# Tuning a minibinder against a phage T5 protein

The target is the bacteriophage T5 Orf172 DNA-binding domain-containing protein.

Target sequence: MSKQICYVIINPAWPEWVKIGFTSKEEMKTRLSTYQTGSPFRDYEVYHEVYFDDAKAAEKEVNKRLKQMNATQGTGKEWYKMPKSIASNMIDSVLDDLEEGSL

Starting minibinder sequence: SKEDIIAMRFQVVETPENIPIIGPFRRPPKFPEPPPPGTVRITERPEPLSAGWKLVSIDLEADSKTMSEAEVRKIGREAAEKVKAELLQ

In silico complex, binder last:
Amino acid sequence: MSKQICYVIINPAWPEWVKIGFTSKEEMKTRLSTYQTGSPFRDYEVYHEVYFDDAKAAEKEVNKRLKQMNATQGTGKEWYKMPKSIASNMIDSVLDDLEEGSL
Amino acid sequence: SKEDIIAMRFQVVETPENIPIIGPFRRPPKFPEPPPPGTVRITERPEPLSAGWKLVSIDLEADSKTMSEAEVRKIGREAAEKVKAELLQ
Repeated sequence: MSKQICYVIINPAWPEWVKIGFTSKEEMKTRLSTYQTGSPFRDYEVYHEVYFDDAKAAEKEVNKRLKQMNATQGTGKEWYKMPKSIASNMIDSVLDDLEEGSL
Repeated sequence: SKEDIIAMRFQVVETPENIPIIGPFRRPPKFPEPPPPGTVRITERPEPLSAGWKLVSIDLEADSKTMSEAEVRKIGREAAEKVKAELLQ
């Protein structure tokens, strides 16, 4: 039970790219602050966050769907070239499927 | 009233490489009243995204008193698969 939030991080410097990750922190403000230390402009943003009761199942399913979408990955870990709305909608659908028991 | 409406969205996403279906996911109902009992109101809306990406949003609304979420989900997935099949032609 270590990771509970699936998040989408964006940076306006790279408008076609999103980072999709999981964190066990209670709030995204804390996780985001780690990203800001790597930027001279502190311009990372949390675009979307979804809380999961079963984060391990969520991470497995999100990674499966990311593979199925076959979006270009960056050299940065967990960075994907995809529209941010598509990333957020995919994560929302994982939550809906888990709550319905469809997985 | 809106509290009697099952509302969900699917998206058929045309990427440069493939056509994944995303959904369902929740959305607020667009209309103030449910459709007639036993029916599903389906709205398909093509939208551009970025270069090389397109999407068709498929919105479904149904009367929760006469239809279950499982039934609406099945109808929505079938509609999304039909849209995907048309794009592959």

Nothing here comes from measurement: every structure and every effect on binding is a computed prediction.

## Design 1: Glu17Asp, Gly23Asp and Arg73Lys

Q: What is the verdict on Glu17Asp, Gly23Asp and Arg73Lys together: tighter, looser or the same predicted binding?

A: Far looser than the start, by prediction. Originally, binder Arg73 reaches from a helix to form salt bridges with target Asp96 and Asp97, while the binder's loop residues Glu17 and Gly23 only graze the target. The variant has no reliable bound structure. Asp23 may be repelled by nearby target Asp97, but the swaps cannot be judged separately.

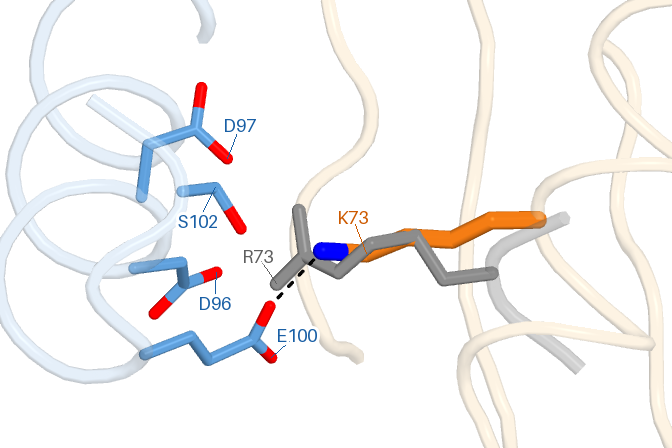
Binder swap Arg73Lys, with the old side chain in gray, the new one in orange, and target Asp96, Asp97, Glu100 and Ser102 in blue. In every panel, a dashed line is a polar contact in that particular model; the description keeps to bonds found in a majority of the models.

## Design 2: Glu17Lys

Q: A basic question, perhaps, but what does Glu17Lys do to predicted affinity?

A: It sharply reduces predicted affinity. Binder Glu17 merely brushes target Asn70, yet with lysine in this loop the binder cannot be placed with confidence. The charge reversal may matter, but so faint a contact does not explain the result.

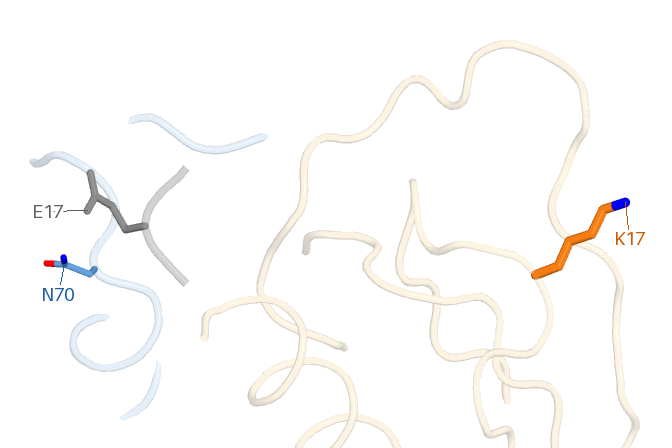
Binder swap Glu17Lys near target Asn70, with the variant overlaid on the earlier design's pose.

## Design 3: Glu69Leu

Q: Does the Glu69Leu variant show enhanced predicted affinity over the running best?

A: Yes, modelled affinity is enhanced, and this becomes the running best. Glu69, on the binder's helix, holds a negative charge close to target Glu100. Leucine is neutral and rests against that same residue, so the gain probably reflects relief from repulsion. It comes even though binder Ile22 loses contact with target Ile86, and binder Phe25 with target Ser93.

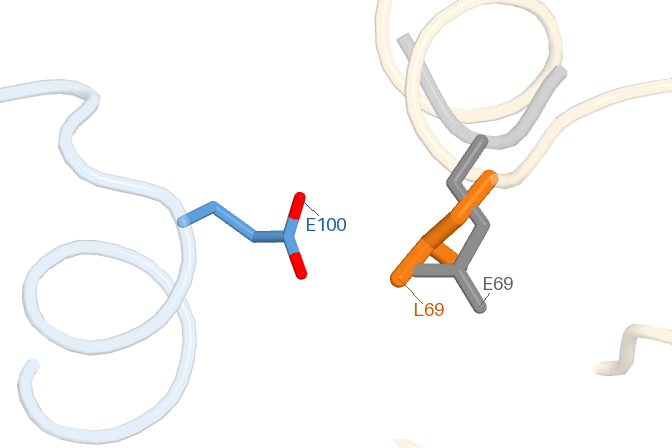
Binder swap Glu69Leu beside target Glu100.

## Design 4: Leu69Tyr

Q: Does Leu69Tyr compromise predicted binding relative to the running best?

A: No, it is a predicted improvement, and Tyr69 is carried forward. Like leucine, tyrosine lies against target Glu100, but it also presses on target Asp96 and hydrogen-bonds to it. An uncharged ring tipped with a hydroxyl seems well suited to this acidic helix, offering both a packing surface and a donor for a carboxylate.

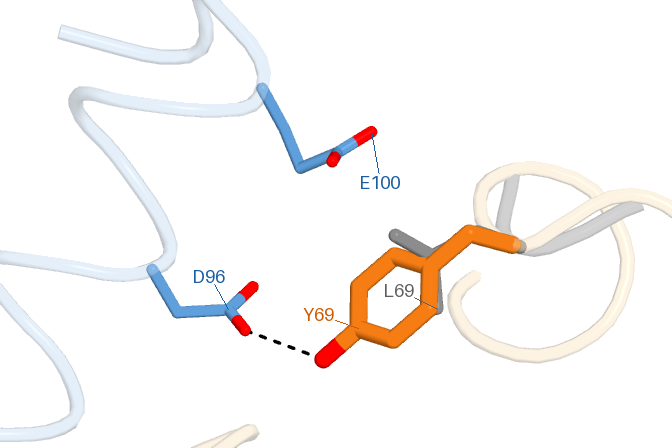
Binder swap Leu69Tyr with target Asp96 and Glu100.

## Design 5: Tyr69Phe, Ala70Ile and Arg73Lys

Q: Tighter, looser or the same: what is predicted for Tyr69Phe, Ala70Ile and Arg73Lys?

A: Much looser binding is predicted, with no dependable arrangement of the complex. All these swaps fall on the binder's helix. Phenylalanine lacks the hydroxyl that bonds to target Asp96, and isoleucine adds bulk where alanine just skims target Glu100. Lysine keeps arginine's charge but may not reproduce its links to target Asp96, Asp97 and Ser102. Any of these could contribute.

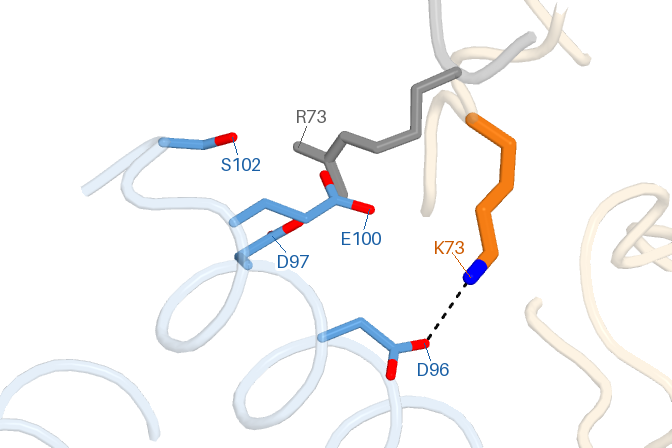
Binder swap Arg73Lys among target Asp96, Asp97, Glu100 and Ser102.

## Design 6: Ser1Gln, Pro24Gly and Tyr69Glu

Q: What do Ser1Gln, Pro24Gly and Tyr69Glu do to predicted affinity?

A: They greatly reduce computed affinity, leaving no trustworthy binding mode. Binder Ser1 has no lasting target contact, and binder Pro24 sits lightly against the acidic helix, where glycine could make the binder's loop floppier. Glu69 gives up tyrosine's hydrogen bond and restores the negative charge removed in design 3, which makes it a reasonable suspect, though it is not isolated here.

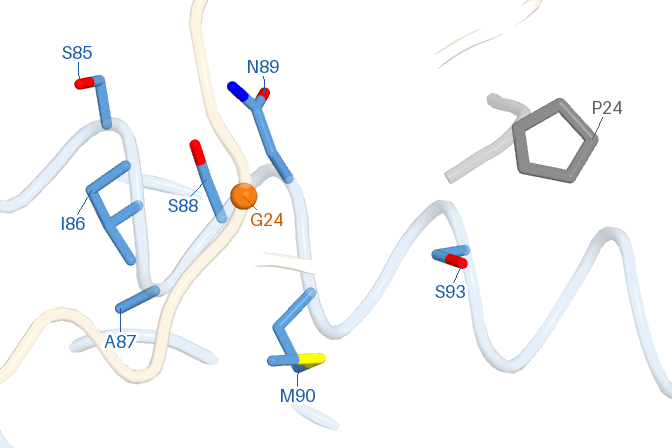
Binder swap Pro24Gly, overlaid on the earlier design's pose, with target residues including Ile86, Asn89, Met90 and Ser93.

## Design 7: Glu17Asp, Phe25Glu and Arg26Glu

Q: Is the variant with Glu17Asp, Phe25Glu and Arg26Glu expected to show enhanced affinity?

A: No, expected affinity is severely diminished, and no convincing complex emerges. In the running best, binder Glu17 leans on target Asn70, binder Phe25 covers target Asn89 and Asp92, and binder Arg26 forms a salt bridge with target Asp96. Replacing a ring and a positive charge with glutamates plausibly sets this loop against the target's own acids. The shorter Asp17 may also play a part.

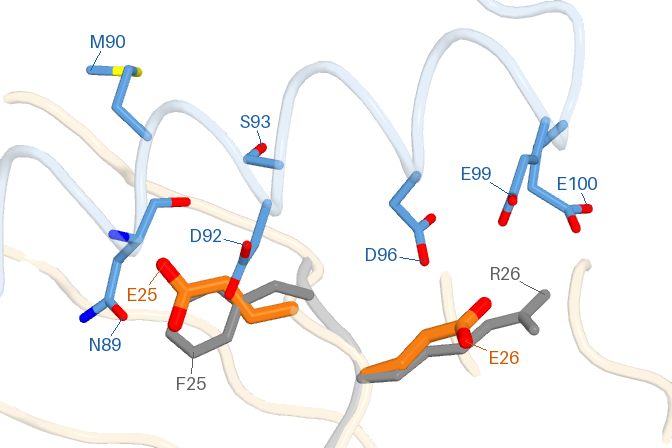
Binder swaps Phe25Glu and Arg26Glu, overlaid on the earlier design's pose, with target residues including Asn89, Asp92, Asp96 and Glu99.

## Design 8: Arg26Lys, Ala51Asn and Leu55Val

Q: Do Arg26Lys, Ala51Asn and Leu55Val compromise predicted binding?

A: No, they improve it in the prediction, and all three join the running best. Binder Lys26 keeps arginine's salt bridge to target Asp96 and also pairs with target Glu99. In another binder loop, Asn51 grazes target Lys81 where alanine had no regular partner, while on a binder strand Val55 gives up leucine's faint touch on target Ile86. The wider charge pairing is an appealing explanation, but the credit belongs to the set.

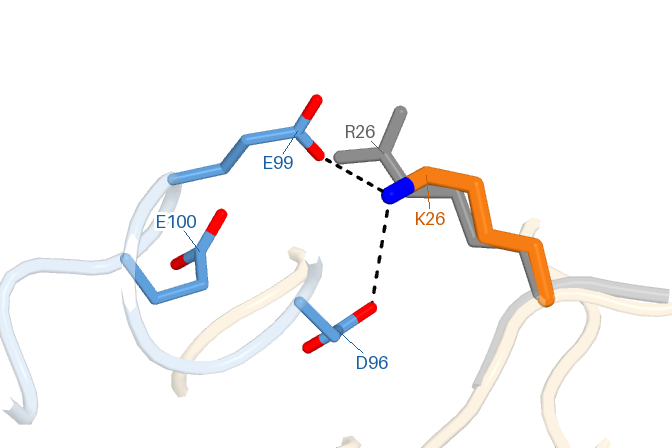
Binder swap Arg26Lys facing target Asp96, Glu99 and Glu100.

## Design 9: Asn18Lys, Pro24Gly and Tyr69Leu

Q: What is the call on Asn18Lys, Pro24Gly and Tyr69Leu: tighter, looser or unchanged predicted binding?

A: Looser, as modelled. Binder Asn18 rests on target Met69 and hydrogen-bonds to its backbone, whereas lysine bonds to the backbone of target Gln68. Binder position 24 stays in light contact, and Leu69 loses tyrosine's hydrogen bond and packing, consistent with design 4.

Salt bridges shift too: binder Lys26 releases target Asp96, and binder Arg73 trades target Asp97 for Glu100. New contacts, such as a hydrogen bond from binder Glu17 to target Asn70, apparently do not compensate.

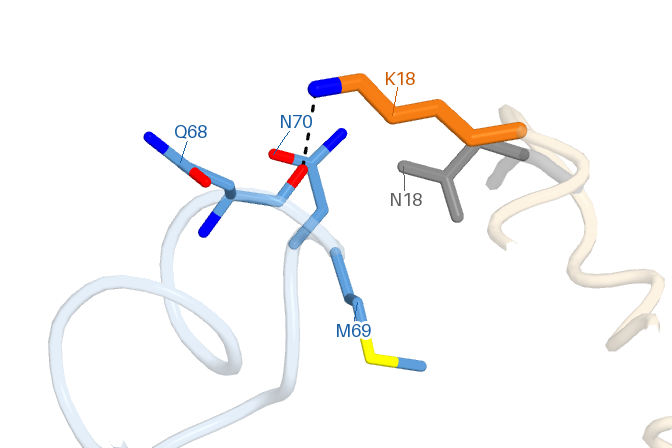
Binder swap Asn18Lys beside target Gln68, Met69 and Asn70.

## Design 10: Ile22Ser, Lys26Ile and Arg73Lys

Q: Put simply, how do Ile22Ser, Lys26Ile and Arg73Lys affect predicted affinity?

A: Predicted affinity drops steeply, and the binder's placement becomes uncertain. Binder Ile22 normally nestles among target Met69, Ile86, Asn89 and Met90, a largely hydrophobic patch that small, polar serine would cover poorly. Ile26 cannot form salt bridges, and Lys73 may disturb arginine's network. Arg73Lys again comes with other swaps, so its own cost is unknown.

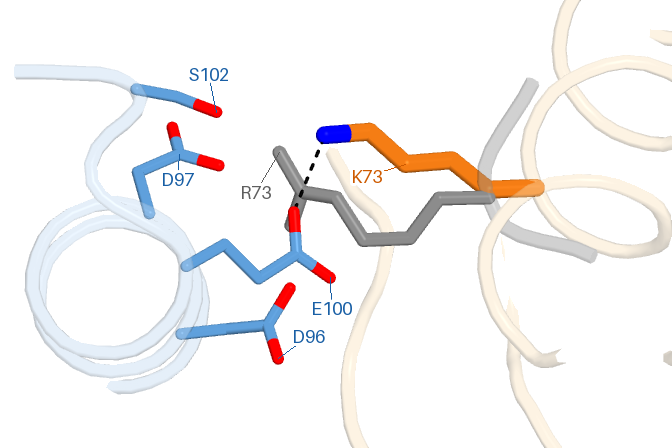
Binder swap Arg73Lys with target Asp96, Asp97, Glu100 and Ser102.

## Design 11: Asn51Asp

Q: Does Asn51Asp enhance predicted affinity over the running best?

A: No, computed affinity is comparable, and Asn51 stays. Asparagine in this binder loop only skims target Lys81. Aspartate instead lies against target Glu16, bringing like charges together. The added packing and the repulsion may cancel, or the position may simply matter little.

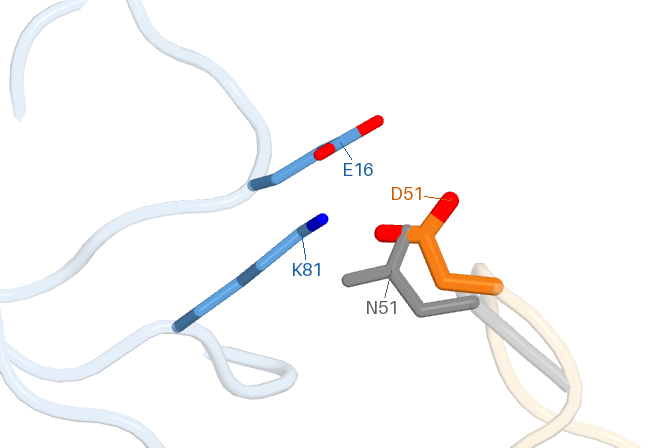
Binder swap Asn51Asp with target Glu16 and Lys81.

## Design 12: Lys26Ser

Q: Is Lys26Ser predicted to compromise binding?

A: Yes, modelled binding is badly compromised. The salt bridges from binder Lys26 to target Asp96 and Glu99 give way to a backbone hydrogen bond with Asp96. Binder Glu17, Asn18 and Tyr69 also lose packing, although binder Trp53 picks up target Ala71. Since this swap stands alone, it suggests that a long, positive side chain here helps seat the wider interface.

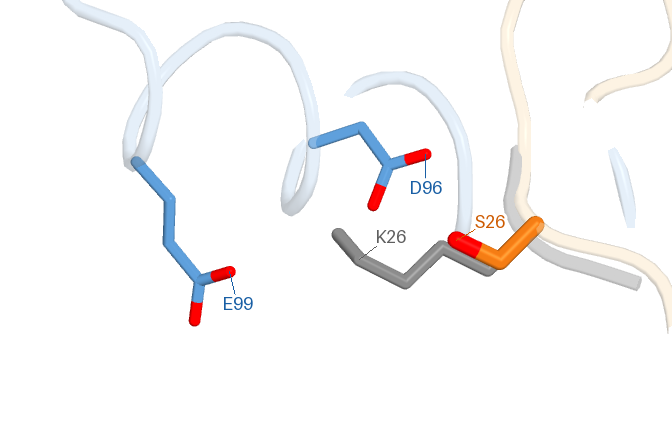
Binder swap Lys26Ser opposite target Asp96 and Glu99.

## Design 13: Ser50Pro

Q: What is the verdict on Ser50Pro: tighter, looser or the same predicted binding?

A: About the same by prediction, so Ser50 is kept. On a binder strand, serine hardly reaches target Pro83, while proline settles against it. The closer contact brings no clear benefit, perhaps because proline's restricted backbone is often an awkward fit in a strand.

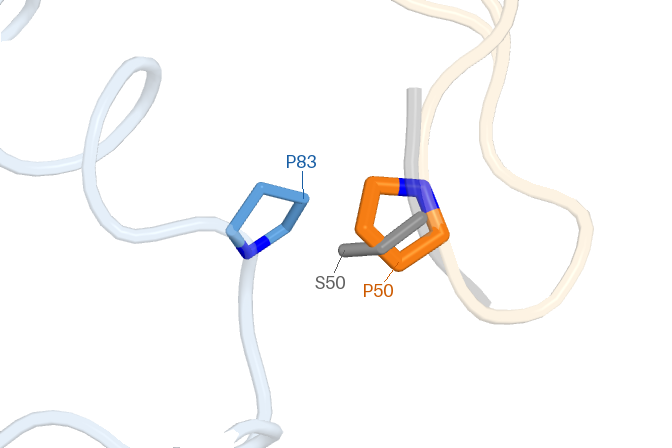
Binder swap Ser50Pro next to target Pro83.

## Design 14: Asn18Leu, Ile22Tyr and Trp53Ala

Q: What happens to predicted affinity with Asn18Leu, Ile22Tyr and Trp53Ala?

A: It falls a long way in the prediction, which yields no credible bound structure. Leucine lacks the amide of binder Asn18, a hydrogen-bond partner of target Met69. Tyrosine may be too large for the patch that binder Ile22 occupies. Alanine strips a binder strand of the broad Trp53 ring that covers target Met69, Met82 and Pro83. Their separate shares are unresolved.

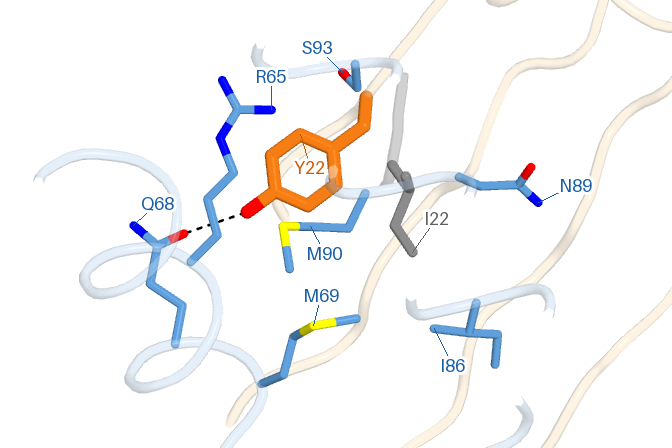
Binder swap Ile22Tyr with target residues including Met69, Ile86, Asn89 and Met90.

## Design 15: Val13Met

Q: Does the Val13Met variant have higher predicted affinity than the running best?

A: No, its computed affinity is far lower. Val13, on a binder strand, only lightly meets target Met69 and Ile86, and methionine packs against both. However, binder Asn18 and Trp53 lose their packing with target Met69, and binder Lys26 loses its salt bridge to target Asp96. The longer side chain seems to gain its contacts by displacing others.

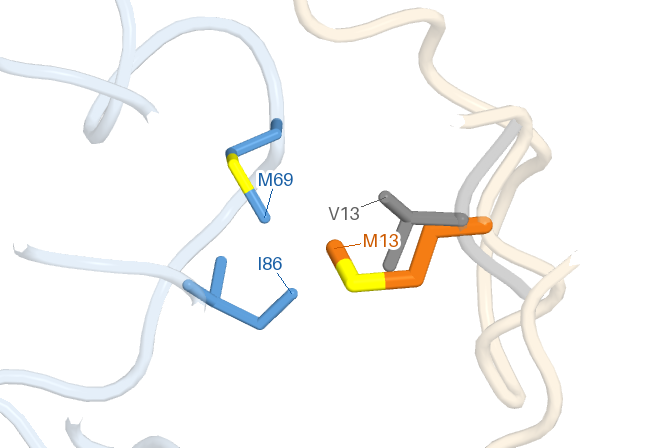
Binder swap Val13Met beside target Met69 and Ile86.

## Design 16: Lys26Asn

Q: Does Lys26Asn compromise predicted binding relative to the running best?

A: Yes, it compromises modelled binding. Neutral asparagine scarcely reaches target Asp96 and cannot replace lysine's salt bridges to target Asp96 and Glu99. Binder Pro24 now rests on that aspartate, apparently without making up the difference. The penalty is smaller than with serine, but both point to a preference for positive charge here.

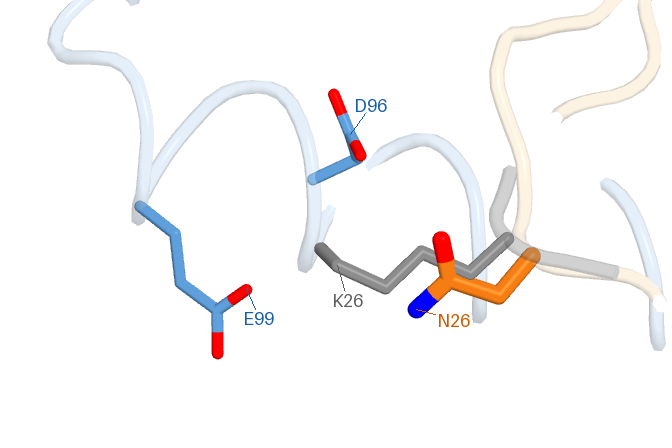
Binder swap Lys26Asn with target Asp96 and Glu99.

## Design 17: Asn18Lys, Gly23Pro and Trp53Phe

Q: Do Asn18Lys, Gly23Pro and Trp53Phe give tighter, looser or the same predicted binding?

A: Predicted binding is looser. Binder Lys18 leaves asparagine's partner, target Met69, for the target's Gln68 backbone and Asn70. Binder Pro23 preserves glycine's backbone hydrogen bond to target Ser93. Binder Phe53 keeps target Pro83 but loses Met69 and Met82.

Elsewhere, binder Val13 and Phe25 gain packing, while binder Arg73 drops its hydrogen bond to target Ser102. Thinner coverage of the target's methionines is a plausible cause, though no swap is isolated.

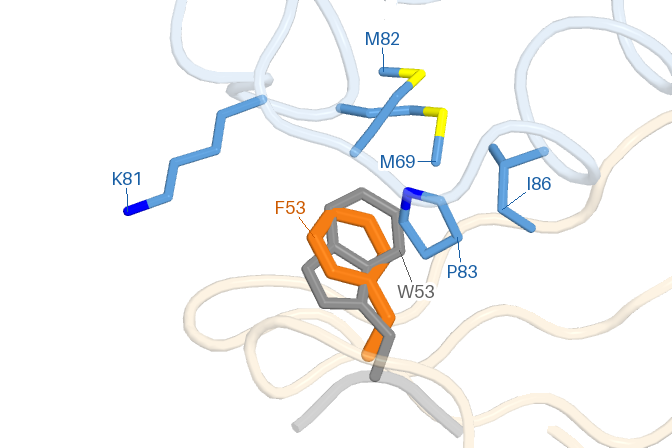
Binder swap Trp53Phe with target residues including Met69, Met82 and Pro83.

## The best design overall

Design 8 ranks highest, with far better predicted binding than the start and a confidently modelled interface. It carries Arg26Lys, Ala51Asn, Leu55Val and Glu69Tyr, the last by way of leucine.

Final sequence: SKEDIIAMRFQVVETPENIPIIGPFKRPPKFPEPPPPGTVRITERPEPLSNGWKVVSIDLEADSKTMSYAEVRKIGREAAEKVKAELLQ

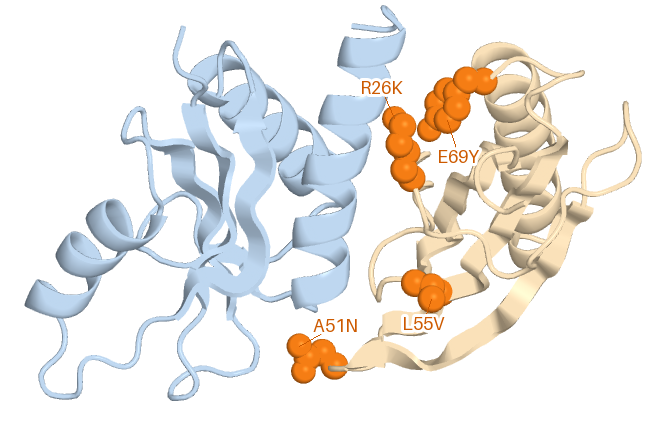
The whole final complex, with the target in pale blue, the binder in pale orange, and side chains that differ from the start as orange spheres.

## What this target wants from a binder

Opposite the target's acidic Asp96, Asp97, Glu99 and Glu100, the predictions favor long, positive side chains, supplied by binder Lys26 and Arg73. At binder position 69, they prefer tyrosine to leucine, and leucine to glutamate. Single swaps support the lessons at positions 26 and 69, while the case for Arg73 rests on its contacts and on combined swaps.

Over the target's hydrophobic Met69, Met82, Pro83, Ile86 and Met90, the favored design places binder Pro20, Ile22, Leu49 and Trp53, with Phe25 packed alongside. Binder Gln11, Asn18 and the Gly23 backbone add hydrogen bonds. None of these is varied alone, so their individual importance is inferred.

The predictions argue against acids facing the acidic helix, short neutral side chains at binder position 26, lysine at 17 and methionine at 13. Binder positions 50 and 51 tolerate the swaps tried. An added contact is not enough to improve predicted binding, so check what each swap does to the rest of the interface.